The target is [ribosomal protein uS5]-alanine N-acetyltransferase from Pseudomonadota.

Target sequence: MNPLFPTHGITTERLTLHAAHPRHAQDLQTHLVQNRAYLQPWEPTRDDDFFELGAITQRLEAMAEKTTSGEALHLLILRDDRIIGSCNFSNIVRGAFEACHLGYALDETAQGQGLMRQALSAAIDYVFAEMKLHRIMANYRPENQRSARLLERLGFEREGHARAYLKINGVWADHVLTSLINPTNGDA

Starting nanobody sequence: EVQLLESGGGEVQPGGSLRLSCAASGFTLRTYSMSWYRQAPGKQREWVSHIYFTGTTLYAESVKGRFTISRDNAKNTLYLQMSSLRAEDTAVYYCARARIGNIRTADVWGQGTLVTVKP

Backbone model:
């Protein structure tokens, strides 16, 4: 059974995580446009249509549908009611796999304050305790030292190296493969 | 039965230190996020500290830098190391298993242990 994500979000010391929804379209557009250059080196190539409000609204609608169905969990990270980033658990596969992939991004101005560690800790608690997933995979480019340190602090362990894993900024990029295993004995 | 049992409270001089313990039974402590709370006489219970299962720790501003939350998974025990204690830290301290979605709520509570910082 896929649990309903709390309508008021989940909270940390300084942040609130909300399920992505079309009502966030304008605020998300502002966040994406303002951070485009900062995030581009670590993300798949995006054309200008990606940043249009109509396209953003459509993606938010799809994200909300997938979150409701349990195919993904798409979260926006808010501080003082402003979007400062996102975290996304995608490719949720049940049955013998019970796993997903984690991607995340944070505004340039929000870096270096421990905010992503707080956000991911809260989100991972939800994914393991409420959604009952067994395994979260998080992959990063080898040169992304910030992600490497963050994932290590969260308890992710390196499993390998994926050749030409994603096309980022026009180039097929290798990634370091990591995972985090739910410590629960499967009581649910 | 799921239970939490606090210990280690007592009287201490200002500037002193205490280590509170919280023994968990009926569940594996390391698989949950855990919190400490406190309640001073005549006041509402307030959140003090939180530890996510990932090991990430959070602190109320009033105790930041003076208190340290930790756990020993082998002993199934949560700890609160308190240093530089002040009169306003006098309270009954509670261990709690946090509810998902709000670090300031809990679904299992201990009975509490009294900490008194002498005037």
């Amino acid at each position: 059974m896929n649990p309903l994500f709390p309508t008021h979000g989940i909270t940390t010391e300084r942040l609130t995580l909300h399920a992505a929804h079309p009502r966030h379209a304008q605020d998300l557009q502002t966040h994406l446009v303002q951070n485009r250059a900062y995030l581009q080196p670590w993300e798949p190539t995006r054309d200008d249509d990606f940043f249009e409000l109509g396209a953003i609204t459509q993606r938010l609608e799809a994200m909300a549908e997938k979150t409701t169905s349990g195919e993904a969990l798409h979260l926006l990270i808010l501080r003082d009611d402003r979007i400062i980033g996102s975290c996304n658990f995608s490719n949720i596969v049940r049955g013998a796999f019970e796993a997903c992939h984690l991607g995340y991004a944070l505004d340039e101005t929000a870096q270096g304050q421990g905010l992503m560690r707080q956000a991911l800790s809260a989100a991972i608690d939800y994914v393991f305790a409420e959604m009952k997933l067994h395994r979260i995979m998080a992959n990063y480019r080898p040169e992304n030292q910030r992600s490497a340190r963050l994932l290590e602090r969260l308890g992710f362990e390196r499993e390998g190296h994926a050749r030409a894993y994603l096309k980022i900024n026009g180039v097929w990029a290798d990634h370091v493969l990591t995972s985090l295993i739910n410590p629960t004995n499967g009581d649910a | 039965e799921v239970q939490l049992l606090e210990s280690g409270g007592g009287e201490v001089q200002p500037g002193g230190s205490l280590r509170l313990s919280c023994a968990a039974s009926g569940f594996t402590l390391r698989t949950y996020s855990m919190s400490w709370y406190r309640q001073a006489p005549g006041k509402q219970r307030e959140w003090v500290s939180h530890i996510y299962f990932t090991g990430t720790t959070l602190y109320a501003e009033s105790v930041k830098g003076r208190f340290t939350i930790s756990r020993d998974n082998a002993k199934n025990t949560l700890y609160l190391q308190m240093s530089s204690l002040r009169a306003e830290d006098t309270a009954v301290y509670y261990c709690a298993r946090a509810r998902i979605g709000n670090i300031r709520t809990a679904d299992v509570w201990g009975q509490g242990t009294l900490v008194t910082v002498k005037p």

All structures and binding effects described here are computed predictions, not experimental findings.

Should I expect S33W with N102L (numbered sequentially along the nanobody) to leave binding intact, or alter it?

Result: Predicted binding is far worse. The binder's Ser33, in CDR1, hydrogen-bonds to the target's Asp125, while Asn102 in CDR3 only grazes target Thr11. The variant cannot be placed reliably on the target. Bulky tryptophan may crowd Asp125, though either change could be responsible. The starting design remains the current lead.

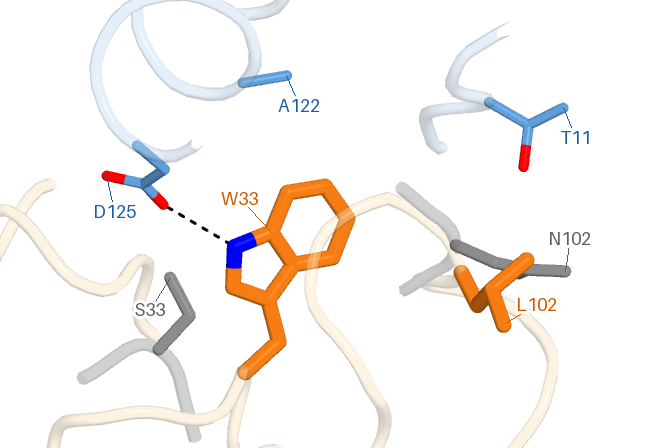
S33W and N102L near target Thr11, Ala122 and Asp125, with old side chains gray, new ones orange and target residues blue. Throughout, dashed lines are the polar contacts of just the one model drawn; the description keeps to bonds found in a majority of the models.

Does predicted binding rise after Y52L?

Result: No, it falls steeply. Tyr52 in CDR2 lies against Ser121, Ala122 and Asp125 on a target helix, and with leucine no dependable binding arrangement emerges. A smaller, branched side chain probably cannot replace the flat ring.

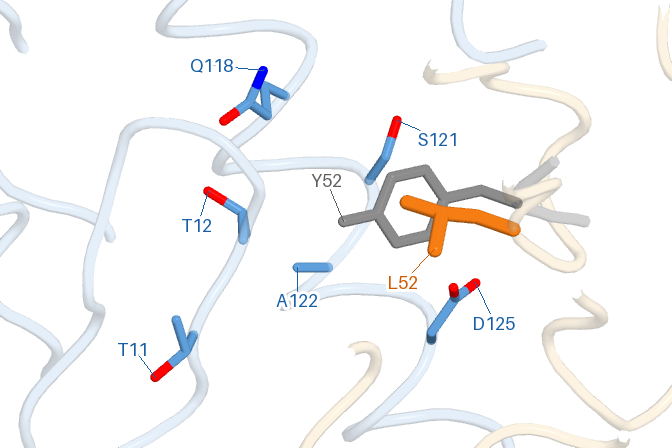
Y52L beside target Ser121, Ala122 and Asp125.

What does T56F do to the modelled strength of the complex?

Result: It weakens it. Thr56 in CDR2 hydrogen-bonds to target Arg117 and Ser121. Phenylalanine touches both, plus Gln118, but has no hydroxyl to keep those bonds, a likely cost. The salt bridge from binder Lys64 to target Glu13 also disappears.

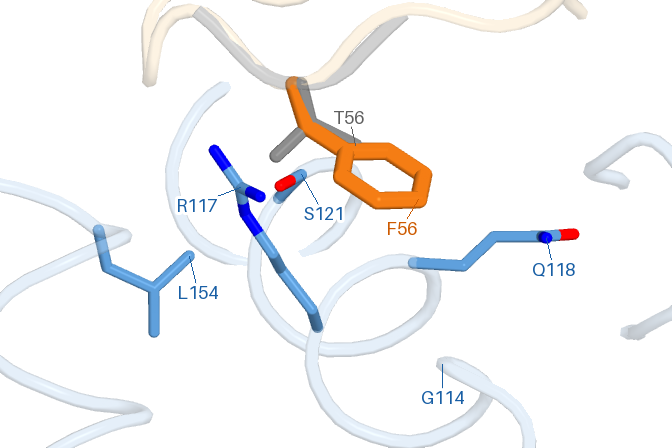
T56F among target Arg117, Gln118 and Ser121.

Should I expect F53L together with I100Y to preserve binding, or shift it?

Result: The prediction shifts for the better, and this variant becomes the current lead. In CDR2, Phe53 contacts target Ile124, Phe128 and Pro183; leucine rests on Phe128 and Asp125, and its backbone hydrogen-bonds to the latter. In CDR3, tyrosine keeps Ile100's contacts with target Tyr126 and Glu130 but trades Asp125 and Ala129 for Pro6 and Ile10. Binder Asn102 also replaces Gly101 in bonding to the target's Thr11 backbone. The longer ring may usefully bridge helix and loop, but neither change is tested alone.

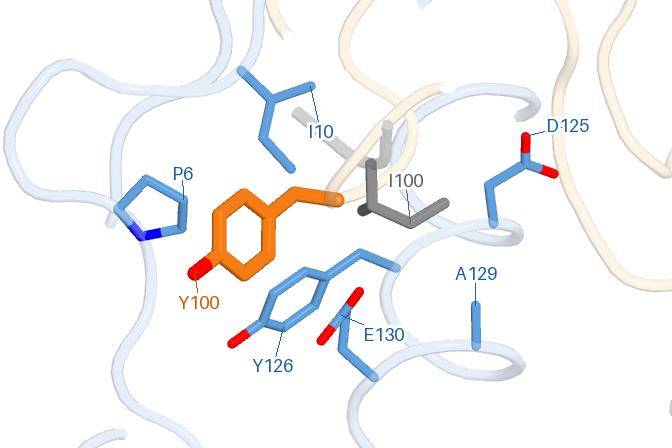
I100Y with target Pro6, Ile10, Tyr126 and Glu130.

Is binding predicted to rise after L58H?

Result: No, it falls. Leu58 in CDR2 touches target Thr12, Glu13 and Gln118. Histidine leaves the first two and hydrogen-bonds to target Arg117, while binder Thr54 loses its bond to target Ser121. The new bond apparently does not repay these losses.

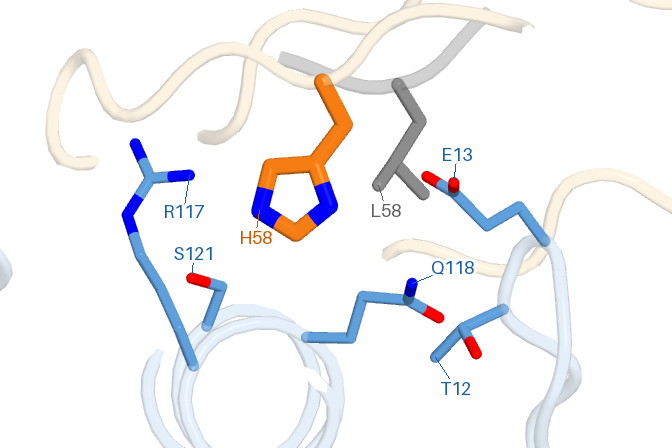
L58H amid target Thr12, Glu13, Arg117 and Gln118.

How does R104Y affect the computed strength of the complex?

Result: Nothing notable happens, so the current lead stays. Either side chain at this CDR3 position rests on target Thr11, suggesting that the positive charge is dispensable. Binder Asn102 loses its bond to that threonine's backbone without evident cost.

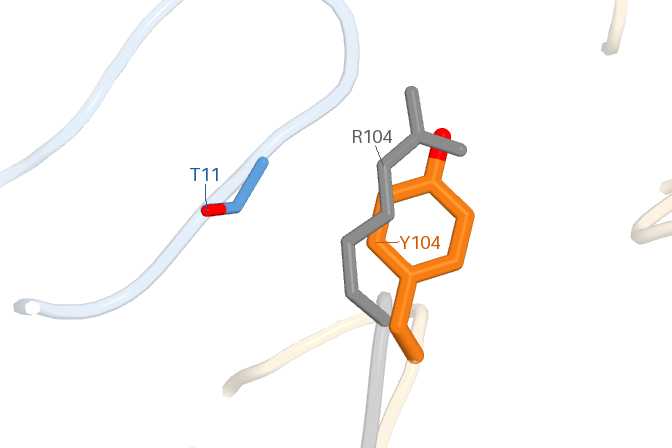
R104Y next to target Thr11.

Should I expect Y52I to leave binding as it is?

Result: No, predicted binding is much worse. The nanobody sits differently, with isoleucine on target Asp125 and Ala129, whereas tyrosine covers Ser121, Ala122 and Asp125. As with leucine, hydrophobicity alone seems insufficient to hold this spot.

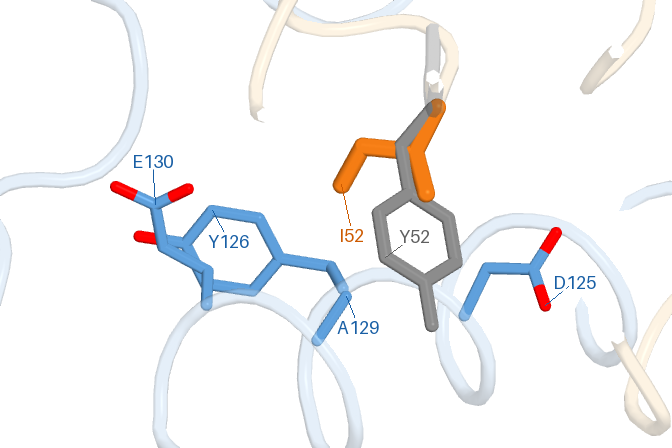
Y52I near target Asp125 and Ala129, with the old binder laid onto the new pose.

Does modelled binding rise after N102D?

Result: Yes, it rises, and the change joins the current lead. Binder Asn102 touches target Ile10 and hydrogen-bonds to the Thr11 backbone. Aspartate, similar in shape but negatively charged, lies against both residues, and binder Ile103 gains contact with Thr11. A closer fit between the loops may help, though the contacts reveal no role for the charge.

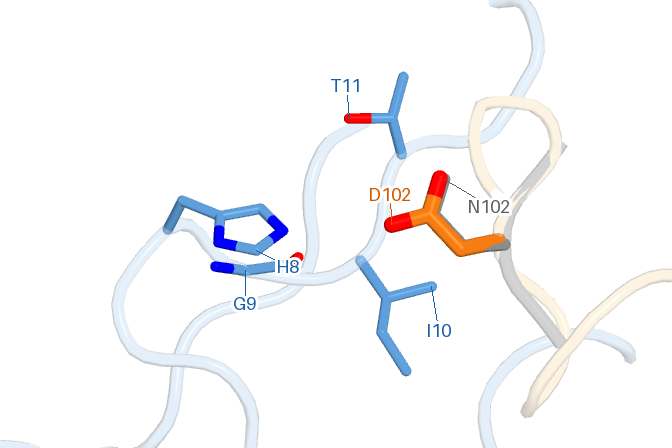
N102D alongside target Gly9, Ile10 and Thr11.

What does Y52R do to the predicted strength of the complex?

Result: It weakens it greatly. Arginine retains tyrosine's contacts with target Ser121, Ala122 and Asp125, even adding a salt bridge to Asp125. However, binder Thr54 loses its hold on target Ser121 and Ile124. The ring's shape may matter more here than pairing charges.

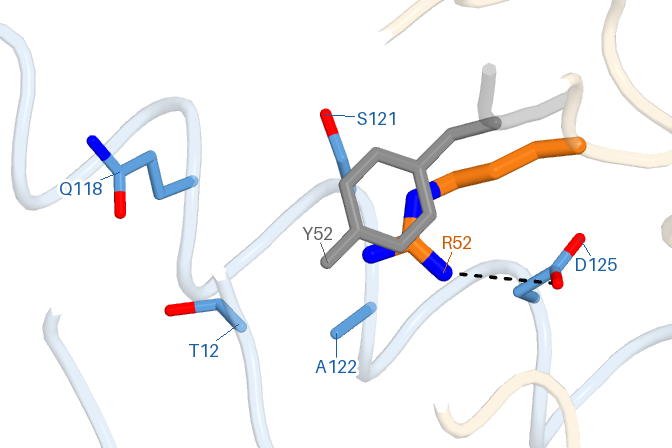
Y52R facing target Ser121, Ala122 and Asp125.

Should I expect L53K plus G101N to leave binding intact, or alter it?

Result: They alter predicted binding, much for the worse. Binder Leu53 sits against target Asp125 and Phe128, while Gly101 in CDR3 skims target Ile10, Thr11, Ala122 and Asp125. The variant has no trustworthy placement. Lysine may bury a charge, or asparagine may lack room; the two effects cannot be separated.

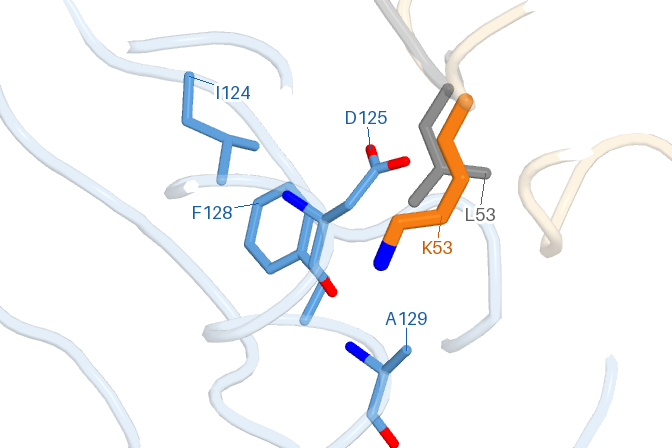
L53K near target Asp125 and Phe128, with the variant laid onto the earlier design's pose.

Is binding expected to rise after T56V?

Result: No, it falls. Valine matches threonine's shape and still touches target Arg117 and Ser121, but hydrogen-bonds to neither. Together with T56F, this suggests that the hydroxyl is what this polar patch needs.

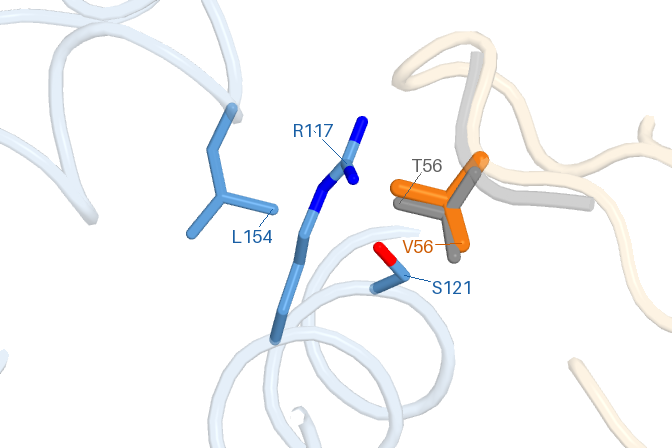
T56V beside target Arg117, Ser121 and Leu154.

What effect does I103P have on the modelled complex's strength?

Result: It lowers it. Ile103 in CDR3 contacts target Thr11 and Thr12 and shares a backbone hydrogen bond with Thr11. Proline keeps only the Thr12 contact, and its binder neighbours also lose their packing against Thr11. Its rigid ring and missing amide hydrogen probably disrupt the backbone pairing.

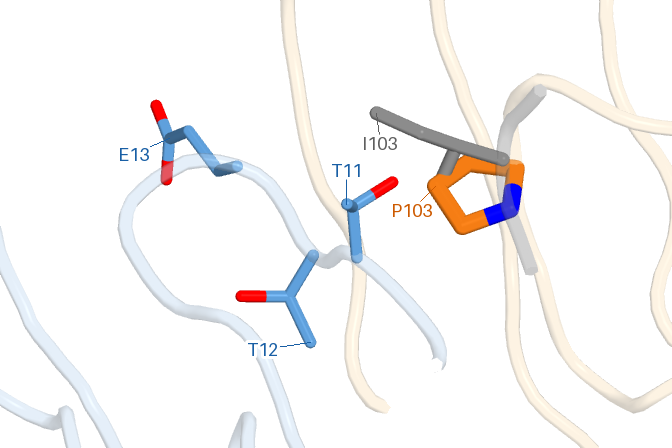
I103P by target Thr11, Thr12 and Glu13.

Should I expect R104S to preserve binding, or shift it?

Result: Predicted binding stays about the same, and the current lead is kept. Serine only brushes target Thr11, where arginine lies against it, so a long side chain seems unnecessary.

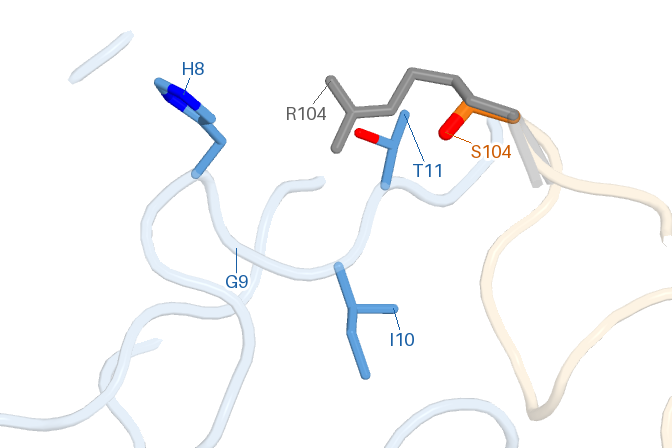
R104S near target Ile10 and Thr11.

Does computed binding rise after L58S combined with R104T?

Result: Yes, it rises, making this the current lead. Of leucine's contacts with target Thr12, Glu13 and Gln118, serine keeps only Glu13. Threonine, like arginine, touches target Thr11. A small polar residue may suit the acidic Glu13, but the contacts do not clearly explain the gain, and neither change is isolated.

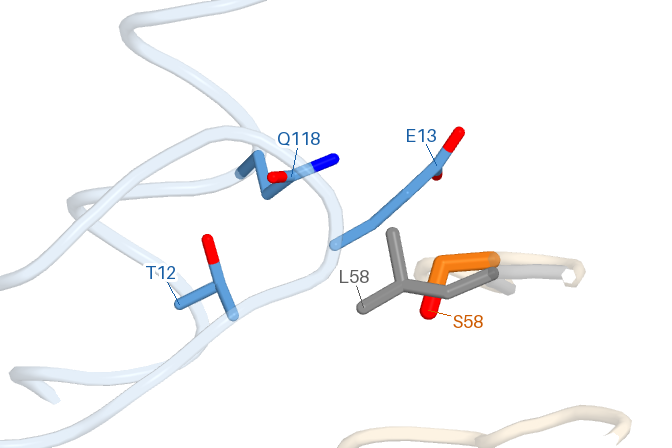
L58S with target Thr12, Glu13 and Gln118.

What do T56Q and I103S together do to the predicted strength of the complex?

Result: They weaken it sharply. Glutamine keeps threonine's hydrogen bond to target Arg117 and reaches the Arg153 backbone, but drops the bond to Ser121. Serine gives up isoleucine's backbone bond to target Thr11 and its packing against Thr11 and Thr12. Either loss could contribute.

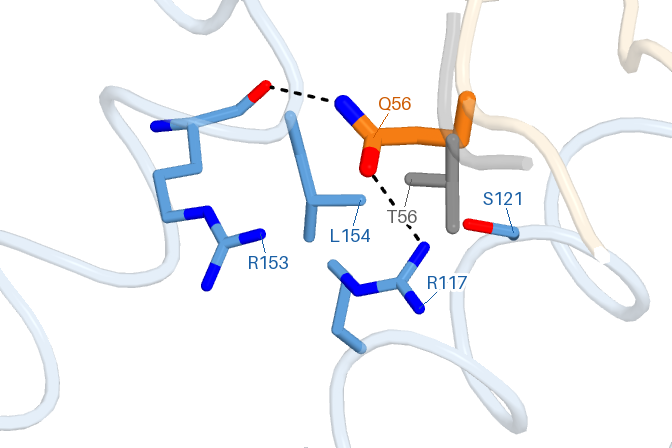
T56Q among target Arg117, Ser121 and Arg153.

The best design overall carries F53L, L58S, I100Y, N102D and R104T, and is predicted to bind far better than the start.

Final sequence: EVQLLESGGGEVQPGGSLRLSCAASGFTLRTYSMSWYRQAPGKQREWVSHIYLTGTTSYAESVKGRFTISRDNAKNTLYLQMSSLRAEDTAVYYCARARYGDITTADVWGQGTLVTVKP

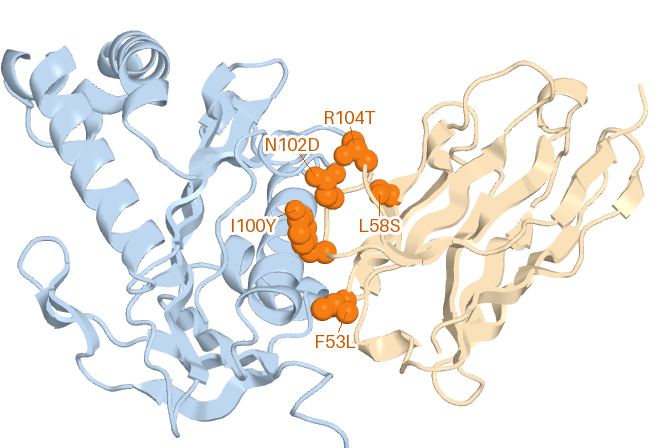
The final complex, target pale blue and binder pale orange, with side chains that differ from the start as orange spheres.

Along the target helix spanning Arg117 to Glu130, the predictions favor the binder's aromatic Tyr52, flanked by small hydroxyl residues: Ser33 bonding to target Asp125, Thr54 to Ser121, and Thr56 to Arg117 and Ser121. At the target loop around Thr11, they favor binder Asp102, with Ile103 supplying hydrophobic contact and backbone pairing. Binder Leu53 and Tyr100 are favored as a pair, as are Ser58 and Thr104, although position 104 accepts varied side chains.

The predictions argue against aliphatic or basic replacements at binder position 52, nonpolar residues at 56, histidine at 58 and proline at 103. They also disfavor gaining a new hydrogen bond or salt bridge at the expense of the existing bonds to target Ser121.